The binder, a nanobody, covers a surface made largely of loops on a thioesterase family protein from Thermomonosporaceae. Nonpolar and aromatic side chains lie there among charged ones.

Target sequence: MGSPEAFFTVDGDAFVPGRQALGPWGAEVMNGRVVGAIAARTLERDHGDPALLPARLTVDLLRPAAMAPLTVTTSLVREGRRIRVADAELHQNGKLIARVTTVFLRRSAEPPGDVWAPNDPLQAPLPSPTDSIDDGSVFMVAFSENEDGAKRHDLIWEGAERHSAWLREVRPLVEGEELTPFIRVALAGDIISPLTNWGSEGLQFINADYTIALSRLPDGPDIAMQALKHLSADGISTGSATLFDHRGPIGTCTVIALANTAADFTIADR

Starting nanobody: QVQLVESGGGLVQVGGSLRLSCVVSGSAFSSLSVGWYRQAPGKRREMVADILGGGGIDYAGSVKGRFTISRDNAKKTSYLQMNNVKPEDTGVYYCRLYFFSSYWGQGTQVTVSS

Predicted complex (target, then binder):
Amino acid sequence: MGSPEAFFTVDGDAFVPGRQALGPWGAEVMNGRVVGAIAARTLERDHGDPALLPARLTVDLLRPAAMAPLTVTTSLVREGRRIRVADAELHQNGKLIARVTTVFLRRSAEPPGDVWAPNDPLQAPLPSPTDSIDDGSVFMVAFSENEDGAKRHDLIWEGAERHSAWLREVRPLVEGEELTPFIRVALAGDIISPLTNWGSEGLQFINADYTIALSRLPDGPDIAMQALKHLSADGISTGSATLFDHRGPIGTCTVIALANTAADFTIADR
Amino acid sequence: QVQLVESGGGLVQVGGSLRLSCVVSGSAFSSLSVGWYRQAPGKRREMVADILGGGGIDYAGSVKGRFTISRDNAKKTSYLQMNNVKPEDTGVYYCRLYFFSSYWGQGTQVTVSS
């Protein structure tokens, strides 16, 4: 097994994408999940604290990110004893391509009493140690629920069933840096769009955002996502999912997306 | 189950042409990226050409202008047209289907002779 190449290298103030950062939307279009992740990495480095949970990450994907150097600038929005809010802006060639916010919350003791919580266990089994690809990484194992439990897919989801996946990122985000639990969540979060939007005709939506809300960071490298809801009207969808680690639920994720079919390119030329 | 079946390999003279085909069954096709990779004896597998799910196309520098990748979504088939082949094009050519994870064909041998 060779070592996976990082998504980015650093050149001065810029993050330079490698080919592995390429997304599925165009020959020179960066994957949205690494856009969110490099913002999360920078927010955590600039404004994080071990006593504070990065409890919410909101990523607005304003323009397609090119396969070109990008910069991340952060600013502190609020500094309080129990809450910190920081923003990131991502630019390429002087254009704002993404806006990102992280809300950090101080950990404390659990309050007394009980609050209703759903009992909706993840049915997808853990990936096997033999799940790998030729470059020696296991990124994602996809599942759908049916009457007989979780059905594993050889490659990607099919059909209009309830989808789920286990994810393990083994590729460094930035060369020479280890993935933190928060970065792993940020890399996973963009997958909510294909997870909740994949239907009988494949993937017919492209997301404009995603938001992750956590009560705790994941233990270990494996994160699961299980679709909870998909709603659509007039070419606009919303989706939600639960995030898991091996110990159970860790948070939720939401997404909004636009219809994006082959016919849309023809219509858009008008 | 997903199957990728390459065909069209064989012996070709330097300067000649060859067309490889990869038929995909058991999976959705049009939303996924497809590619051709090759492995020469004693070397690592390398990308030759990719068509992304969104339609973008990428070529290795060593084949740009000589090779053309295309796809037919209705037939779930990927093609690699190899023109003006050179000795360094010799190797086993693999079809790749991917989005997050990859699936590979068994490969087809291309041998360029002088």
């Amino acid at each position: 097994m060779g070592s996976p190449e990082a998504f980015f290298t650093v050149d001065g103030d810029a993050f330079v994408p490698g080919r592995q950062a390429l997304g599925p939307w165009g020959a020179e279009v960066m994957n949205g999940r690494v856009v969110g992740a490099i913002a999360a990495r920078t927010l955590e480095r600039d404004h994080g604290d071990p006593a504070l949970l990065p409890a919410r990450l909101t990523v607005d994907l304003l323009r397609p990110a090119a396969m070109a150097p990008l910069t991340v600038t952060t600013s502190l929005v609020r500094e309080g004893r129990r809450i910190r809010v920081a923003d990131a802006e991502l630019h390429q060639n002087g254009k704002l391509i993404a806006r990102v916010t992280t809300v950090f919350l101080r950990r404390s003791a659990e309050p007394p009493g009980d609050v209703w919580a759903p009992n909706d266990p993840l049915q997808a089994p853990l990936p096997s140690p033999t799940d790998s690809i030729d470059d020696g990484s296991v990124f994602m194992v996809a599942f759908s629920e049916n009457e007989d439990g979780a059905k594993r897919h050889d490659l990607i989801w099919e059909g209009a069933e309830r989808h789920s996946a286990w994810l393990r990122e083994v590729r460094p985000l930035v060369e020479g840096e280890e993935l933190t639990p928060f970065i792993r969540v940020a890399l996973a979060g963009d997958i909510i769009s294909p997870l909740t939007n994949w239907g009988s005709e494949g993937l017919q939506f492209i997301n404009a955002d995603y938001t992750i809300a956590l009560s705790r960071l994941p233990d270990g490298p494996d994160i699961a996502m299980q679709a909870l809801k998909h709603l659509s009207a007039d070419g606009i969808s919303t989706g939600s999912a639960t995030l898991f680690d091996h110990r159970g639920p860790i948070g939720t994720c939401t997404v909004i997306a636009l219809a994006n079919t082959a016919a849309d390119f023809t219509i858009a030329d008008r | 189950q997903v199957q990728l079946v390459e065909s069209g390999g064989g012996l070709v003279q330097v300067g000649g042409s060859l067309r490889l085909s990869c038929v995909v069954s058991g999976s959705a096709f049009s939303s996924l990226s497809v590619g051709w990779y090759r492995q020469a004896p004693g070397k690592r597998r390398e990308m030759v050409a990719d068509i992304l799910g969104g339609g973008g196309i990428d070529y290795a520098g060593s084949v740009k202008g000589r090779f053309t990748i295309s796809r037919d979504n209705a037939k779930k088939t990927s093609y690699l047209q190899m023109n003006n082949v050179k000795p360094e094009d010799t190797g086993v050519y693999y079809c790749r289907l991917y989005f997050f994870s990859s699936y590979w064909g068994q490969g087809t041998q291309v041998t360029v002779s002088s």

Numbering is sequential along each chain rather than by an antibody scheme, and all mutations are in the binder. Structures and binding outcomes alike are computed predictions, and none comes from an assay.

## Mutant 1: L32Y

L32, in CDR1, rests against target I156. L32Y is predicted to yield a looser binder, so the starting design remains the running best. The mutant has no reliable modelled placement, which leaves the cause unclear.

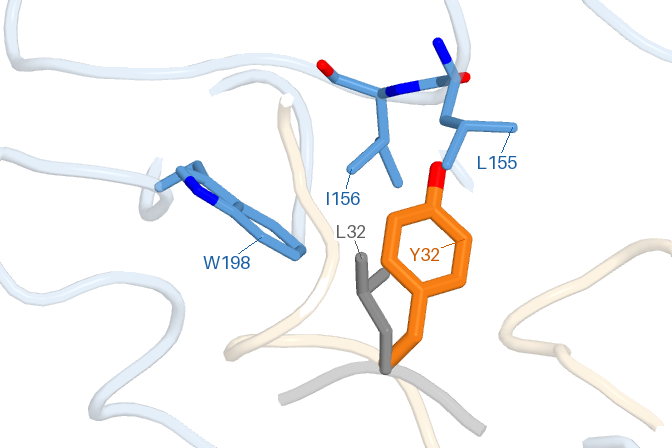
L32Y is shown with target L155, I156 and W198, with the old side chain gray, the new one orange and target residues blue. These views use one predicted model apiece and draw its polar contacts as dashes; some don't hold up in repeat predictions, and the text doesn't count them.

## Mutant 2: L52F and F100L

L52 in CDR2 contacts target L22 and G26, while F100 in CDR3 contacts target F139, M140, I191 and P194. By the model's reckoning, this mutant is a stronger binder, and it becomes the running best. F52 extends its reach to target P24, W25 and A27. L100 keeps target M140 and I191 and adds a backbone hydrogen bond to S137. Broader coverage of the target loop by the new ring may help, but neither mutation is tested alone.

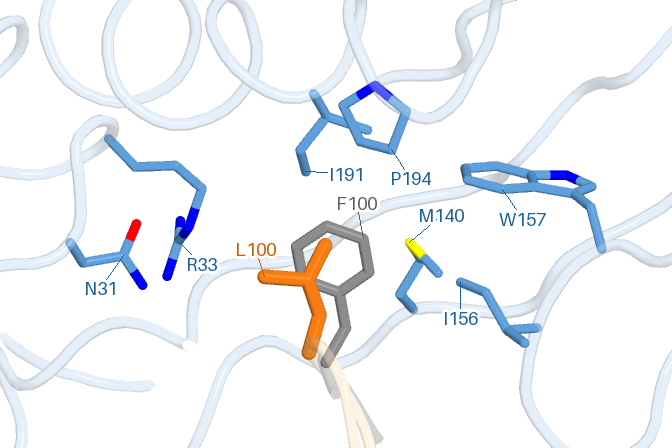
F100L is shown with target residues including M140, I191 and P194.

## Mutant 3: F52V and G54V

F52 lies along target L22 and P24 to A27, while G54, also in CDR2, only grazes target P24, W25 and F265. The pair renders the binder less sticky in the prediction and is dropped. The model cannot place this mutant with confidence. Valine may be too short to replace the ring at 52, or too restrictive for the backbone at 54.

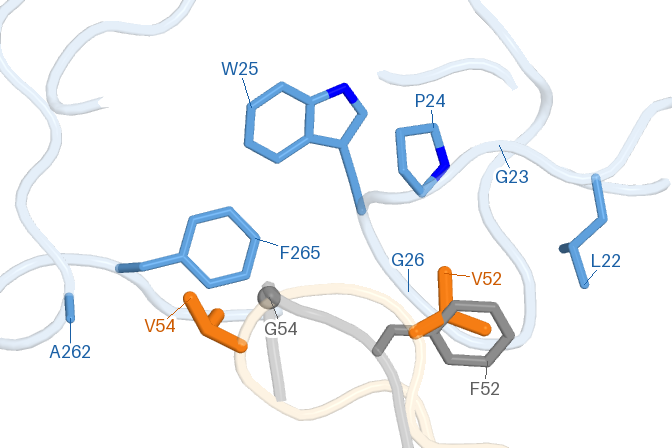
F52V and G54V, laid onto the earlier design's pose, are shown with target P24, W25, G26 and F265.

## Mutant 4: F52M and S101F

F52 covers the same target loop, and S101 in CDR3 hydrogen-bonds to the backbone of target V138. These mutations are expected to weaken the complex greatly and are discarded. No dependable pose emerges, so either the lost ring at 52 or the added bulk at 101 could be responsible.

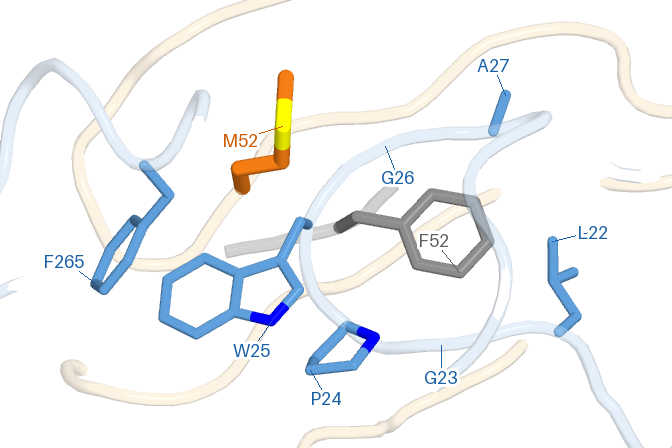
F52M is shown with target L22, P24, W25, G26 and A27.

## Mutant 5: L100I

L100 touches target M140 and I191, and its backbone bonds to target S137. Following L100I, the target is predicted to be bound about as well as by the running best, which keeps leucine. I100 retains the nonpolar contacts without the hydrogen bond, suggesting that either isomer fits and the bond matters little.

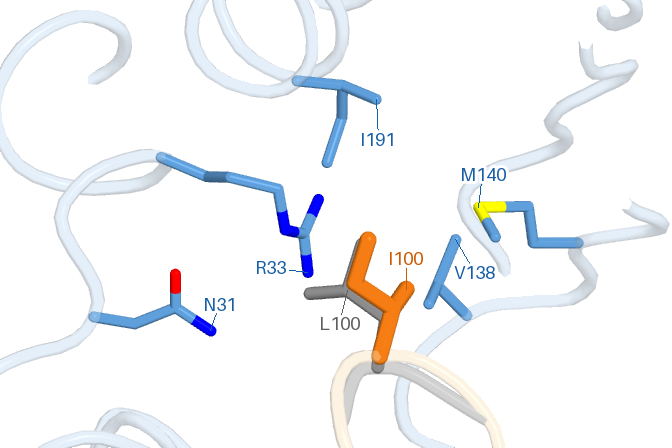
L100I is shown with target V138, M140 and I191.

## Mutant 6: S101R

S101 hydrogen-bonds to the backbone of target V138. S101R essentially leaves predicted binding as it was and is not adopted. R101 leans on target L155 instead, and binder G53 gains a backbone hydrogen bond with target P24. These changes may simply offset the lost bond.

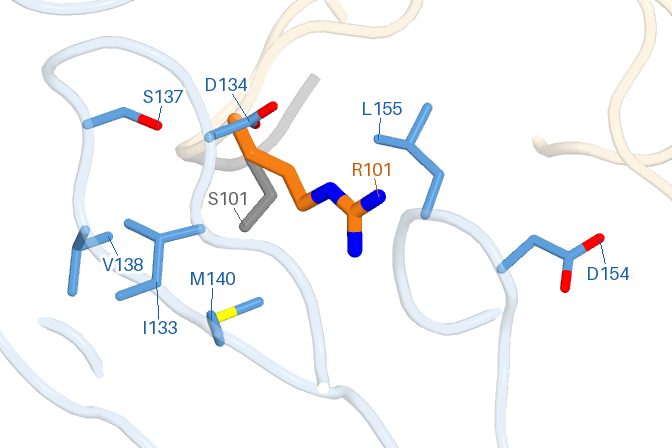
S101R is shown with target D134, V138, D154 and L155.

## Mutant 7: L32Y and G53M

L32 now contacts target L155, I156 and W198, while G53 in CDR2 only brushes target P24. Together, the mutations yield a tighter predicted binder, which becomes the running best.

Y32 keeps the leucine's contacts and adds a hydrogen bond to target E158. M53 lies against target P24 and W25 and forms a backbone hydrogen bond with P24. Binder S33, G54 and Y98 also gain contacts with the target's G23–W25 stretch. Since L32Y alone fares worse in the starting design, either M53 supplies the gain or the tyrosine's value depends on the other mutations now present.

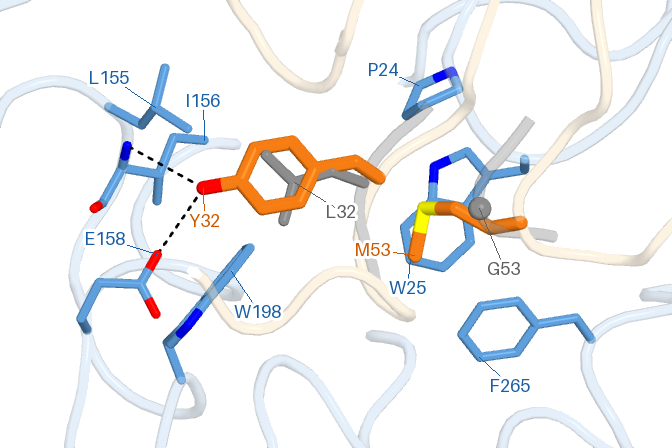
L32Y and G53M are shown with target P24, W25, I156, E158 and W198.

## Mutant 8: D50M and L100M

D50 in CDR2 forms a salt bridge with target R19, and L100 contacts target M140, I156 and I191. The model rates this mutant a weaker binder than the running best, and it is set aside. M50 makes no steady target contact, M100 trades target I156 for R33, and binder S102 loses a hydrogen bond to target D135. The missing salt bridge and the altered fit at 100 are both possible causes.

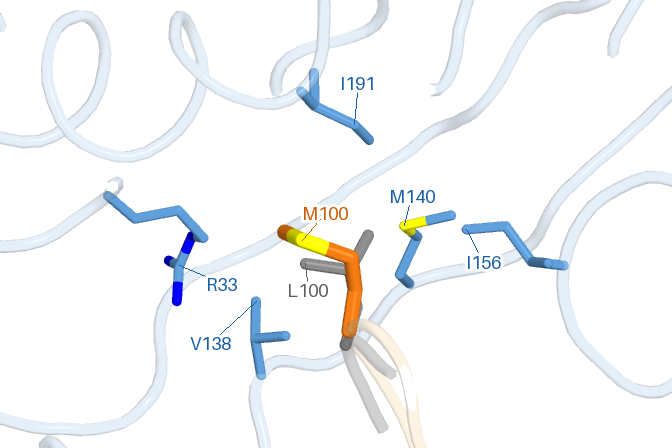
L100M is shown with target R33, M140, I156 and I191.

## Mutant 9: A28S

A28 in CDR1 hydrogen-bonds through its backbone to target E158. A28S renders the binder about equally sticky in the model, so alanine stays. S28 keeps that bond and adds another to E158, which may gain little because water competes for such polar groups.

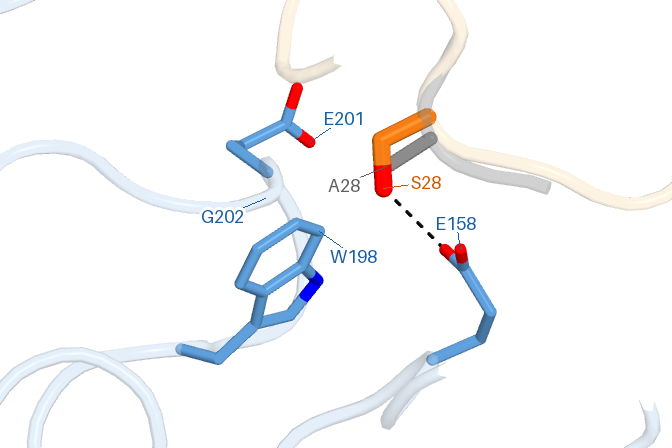
A28S is shown with target E158, W198, E201 and G202.

## Mutant 10: M53I

M53 rests on target P24 and W25 and shares a backbone hydrogen bond with P24. M53I is expected to strengthen the complex and is carried forward. I53 makes the same contacts, so these do not explain the gain. The stiffer, branched side chain may lose less freedom on binding.

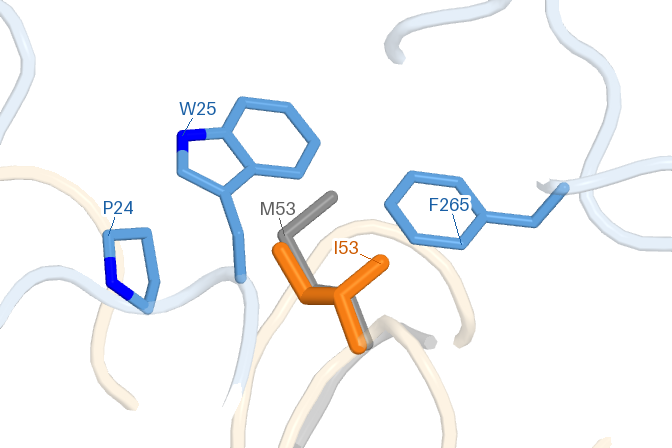
M53I is shown with target P24, W25 and F265.

## Mutant 11: I53F and I57F

I53 holds target P24 and W25, while I57, also in CDR2, only skims target A27. Following these mutations, the target is predicted to be bound far worse than by the running best, which is retained. F53 still touches both residues but loses the backbone bond to P24, and binder F52 loses target W25. F57 remains peripheral. A ring at 53 may crowd the loop, although the two mutations are not separated.

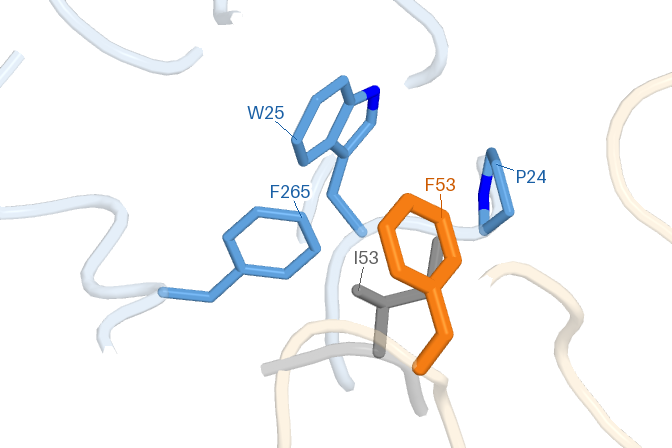
I53F is shown with target P24, W25 and F265.

## Mutant 12: F52S and G54D

F52 spans target L22 and P24 to A27, and G54 shares a backbone hydrogen bond with target W25. This pair reduces predicted binding and is not kept. S52 hydrogen-bonds to the backbone of target G26 and A27 but gives up L22, P24 and W25. D54 keeps its backbone bond and touches target W25 and F265, while binder D50 loses its salt bridge. Lost ring contact at 52 is a plausible cause, as is a charge beside the target's aromatics.

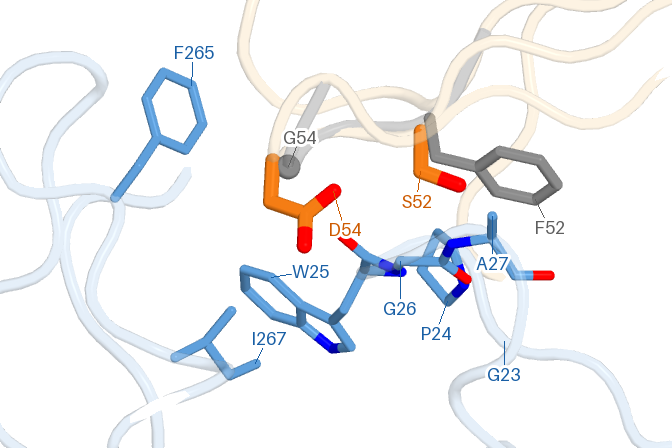
F52S and G54D are shown with target P24, W25, G26, A27 and F265.

## Mutant 13: S101K and S102R

These CDR3 serines touch the target only lightly here, S101 near V138 and M140, and S102 near D135. The mutations yield a binder predicted to be about equivalent to the running best, so the serines stay. K101 bonds to the backbone of target M140 and D154 and touches L155, while R102 remains marginal. Neither forms a salt bridge with the nearby aspartates, which may explain why added positive charge does little.

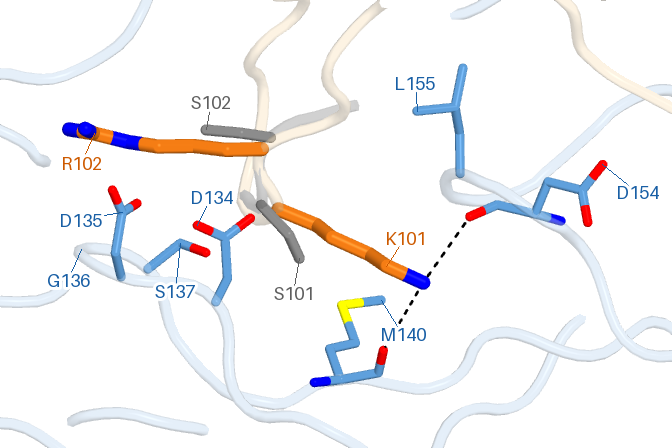
S101K and S102R are shown with target D134, D135, M140, D154 and L155.

## Mutant 14: G54N

G54 meets target W25 through a backbone hydrogen bond. By the model's reckoning, the G54N mutant is a stronger binder, and it becomes the running best. N54 keeps that bond, adds a side-chain bond to the W25 backbone, and lies against target W25 and F265. A neutral amide probably suits this spot because it can donate a hydrogen bond without bringing a charge to the rings.

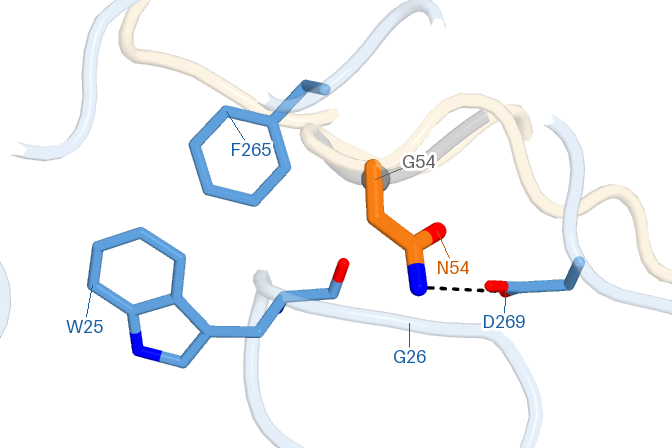
G54N is shown with target W25, G26 and F265.

## Mutant 15: D58R

D58 in CDR2 forms a salt bridge with target R19. D58R leaves the binder about as sticky in the prediction and is not adopted. R58 rests on target L22, and binder D50 also loses its bridge to R19. The pairing with R19 therefore appears dispensable, or at least replaceable, which cautions against blaming its loss for mutants 8 and 12.

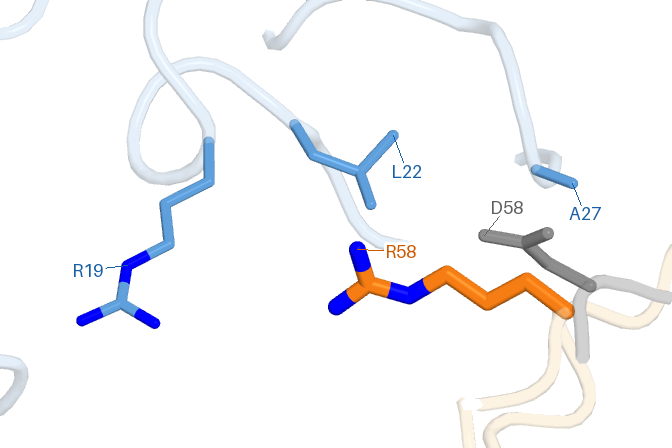
D58R is shown with target R19, L22 and A27.

## Mutant 16: I53W

I53 contacts target P24 and W25, with a backbone hydrogen bond to P24. I53W is expected to weaken the complex greatly and is discarded. W53 loses P24, instead bonding to the backbone of target W25 and touching W25 and A262. Binder A28 and Y32 lose their bonds to target E158. The large ring probably shifts the binder enough to disturb CDR1 as well.

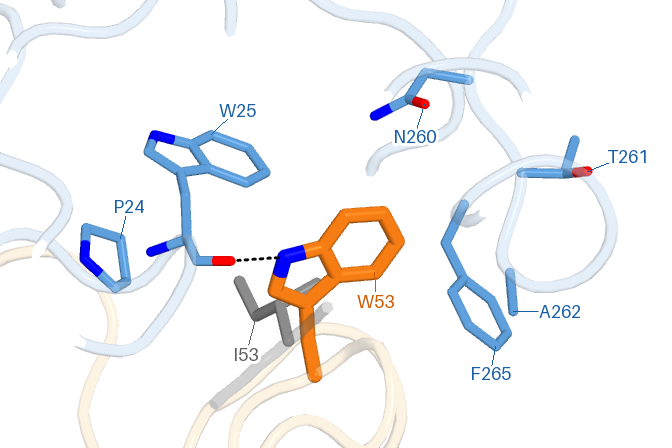
I53W is shown with target P24, W25, A262 and F265.

## The resulting design

Mutant 14 is the overall best, carrying L32Y, L52F, G53I, G54N and F100L. Its interface is modelled with confidence, and its predicted binding is far better than that of the starting design.

Final nanobody: QVQLVESGGGLVQVGGSLRLSCVVSGSAFSSYSVGWYRQAPGKRREMVADIFINGGIDYAGSVKGRFTISRDNAKKTSYLQMNNVKPEDTGVYYCRLYFLSSYWGQGTQVTVSS

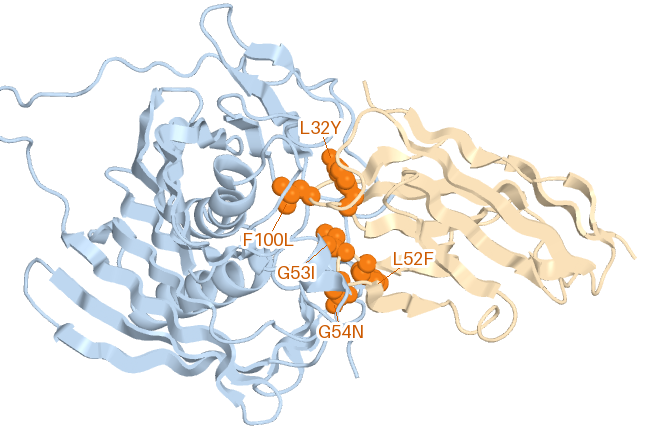
The whole final complex is shown with the target pale blue, the binder pale orange and the side chains that differ from the start as orange spheres.

## What the predictions favor

The predictions favor close coverage of the target's L22–A27 loop by CDR2. They prefer a compact, branched nonpolar residue at binder position 53 and a neutral amide at 54, beside target W25 and F265. Phenylalanine appears to suit 52: every mutant replacing it fares worse, though each carries a second mutation.

On the adjoining surface, leucine or isoleucine at binder position 100 fits target M140 and I191. Binder F99, never varied, spans target P24, W25, I156, P194, W198 and L203. Tyrosine at 32 combines nonpolar contact with a bond to target E158, but it appears favorable only in the company of other mutations.

The clearest thing to avoid is a bulky aromatic at 53. An extra hydroxyl at 28 or positive charge at 58, 101 or 102 is tolerated but brings no predicted gain.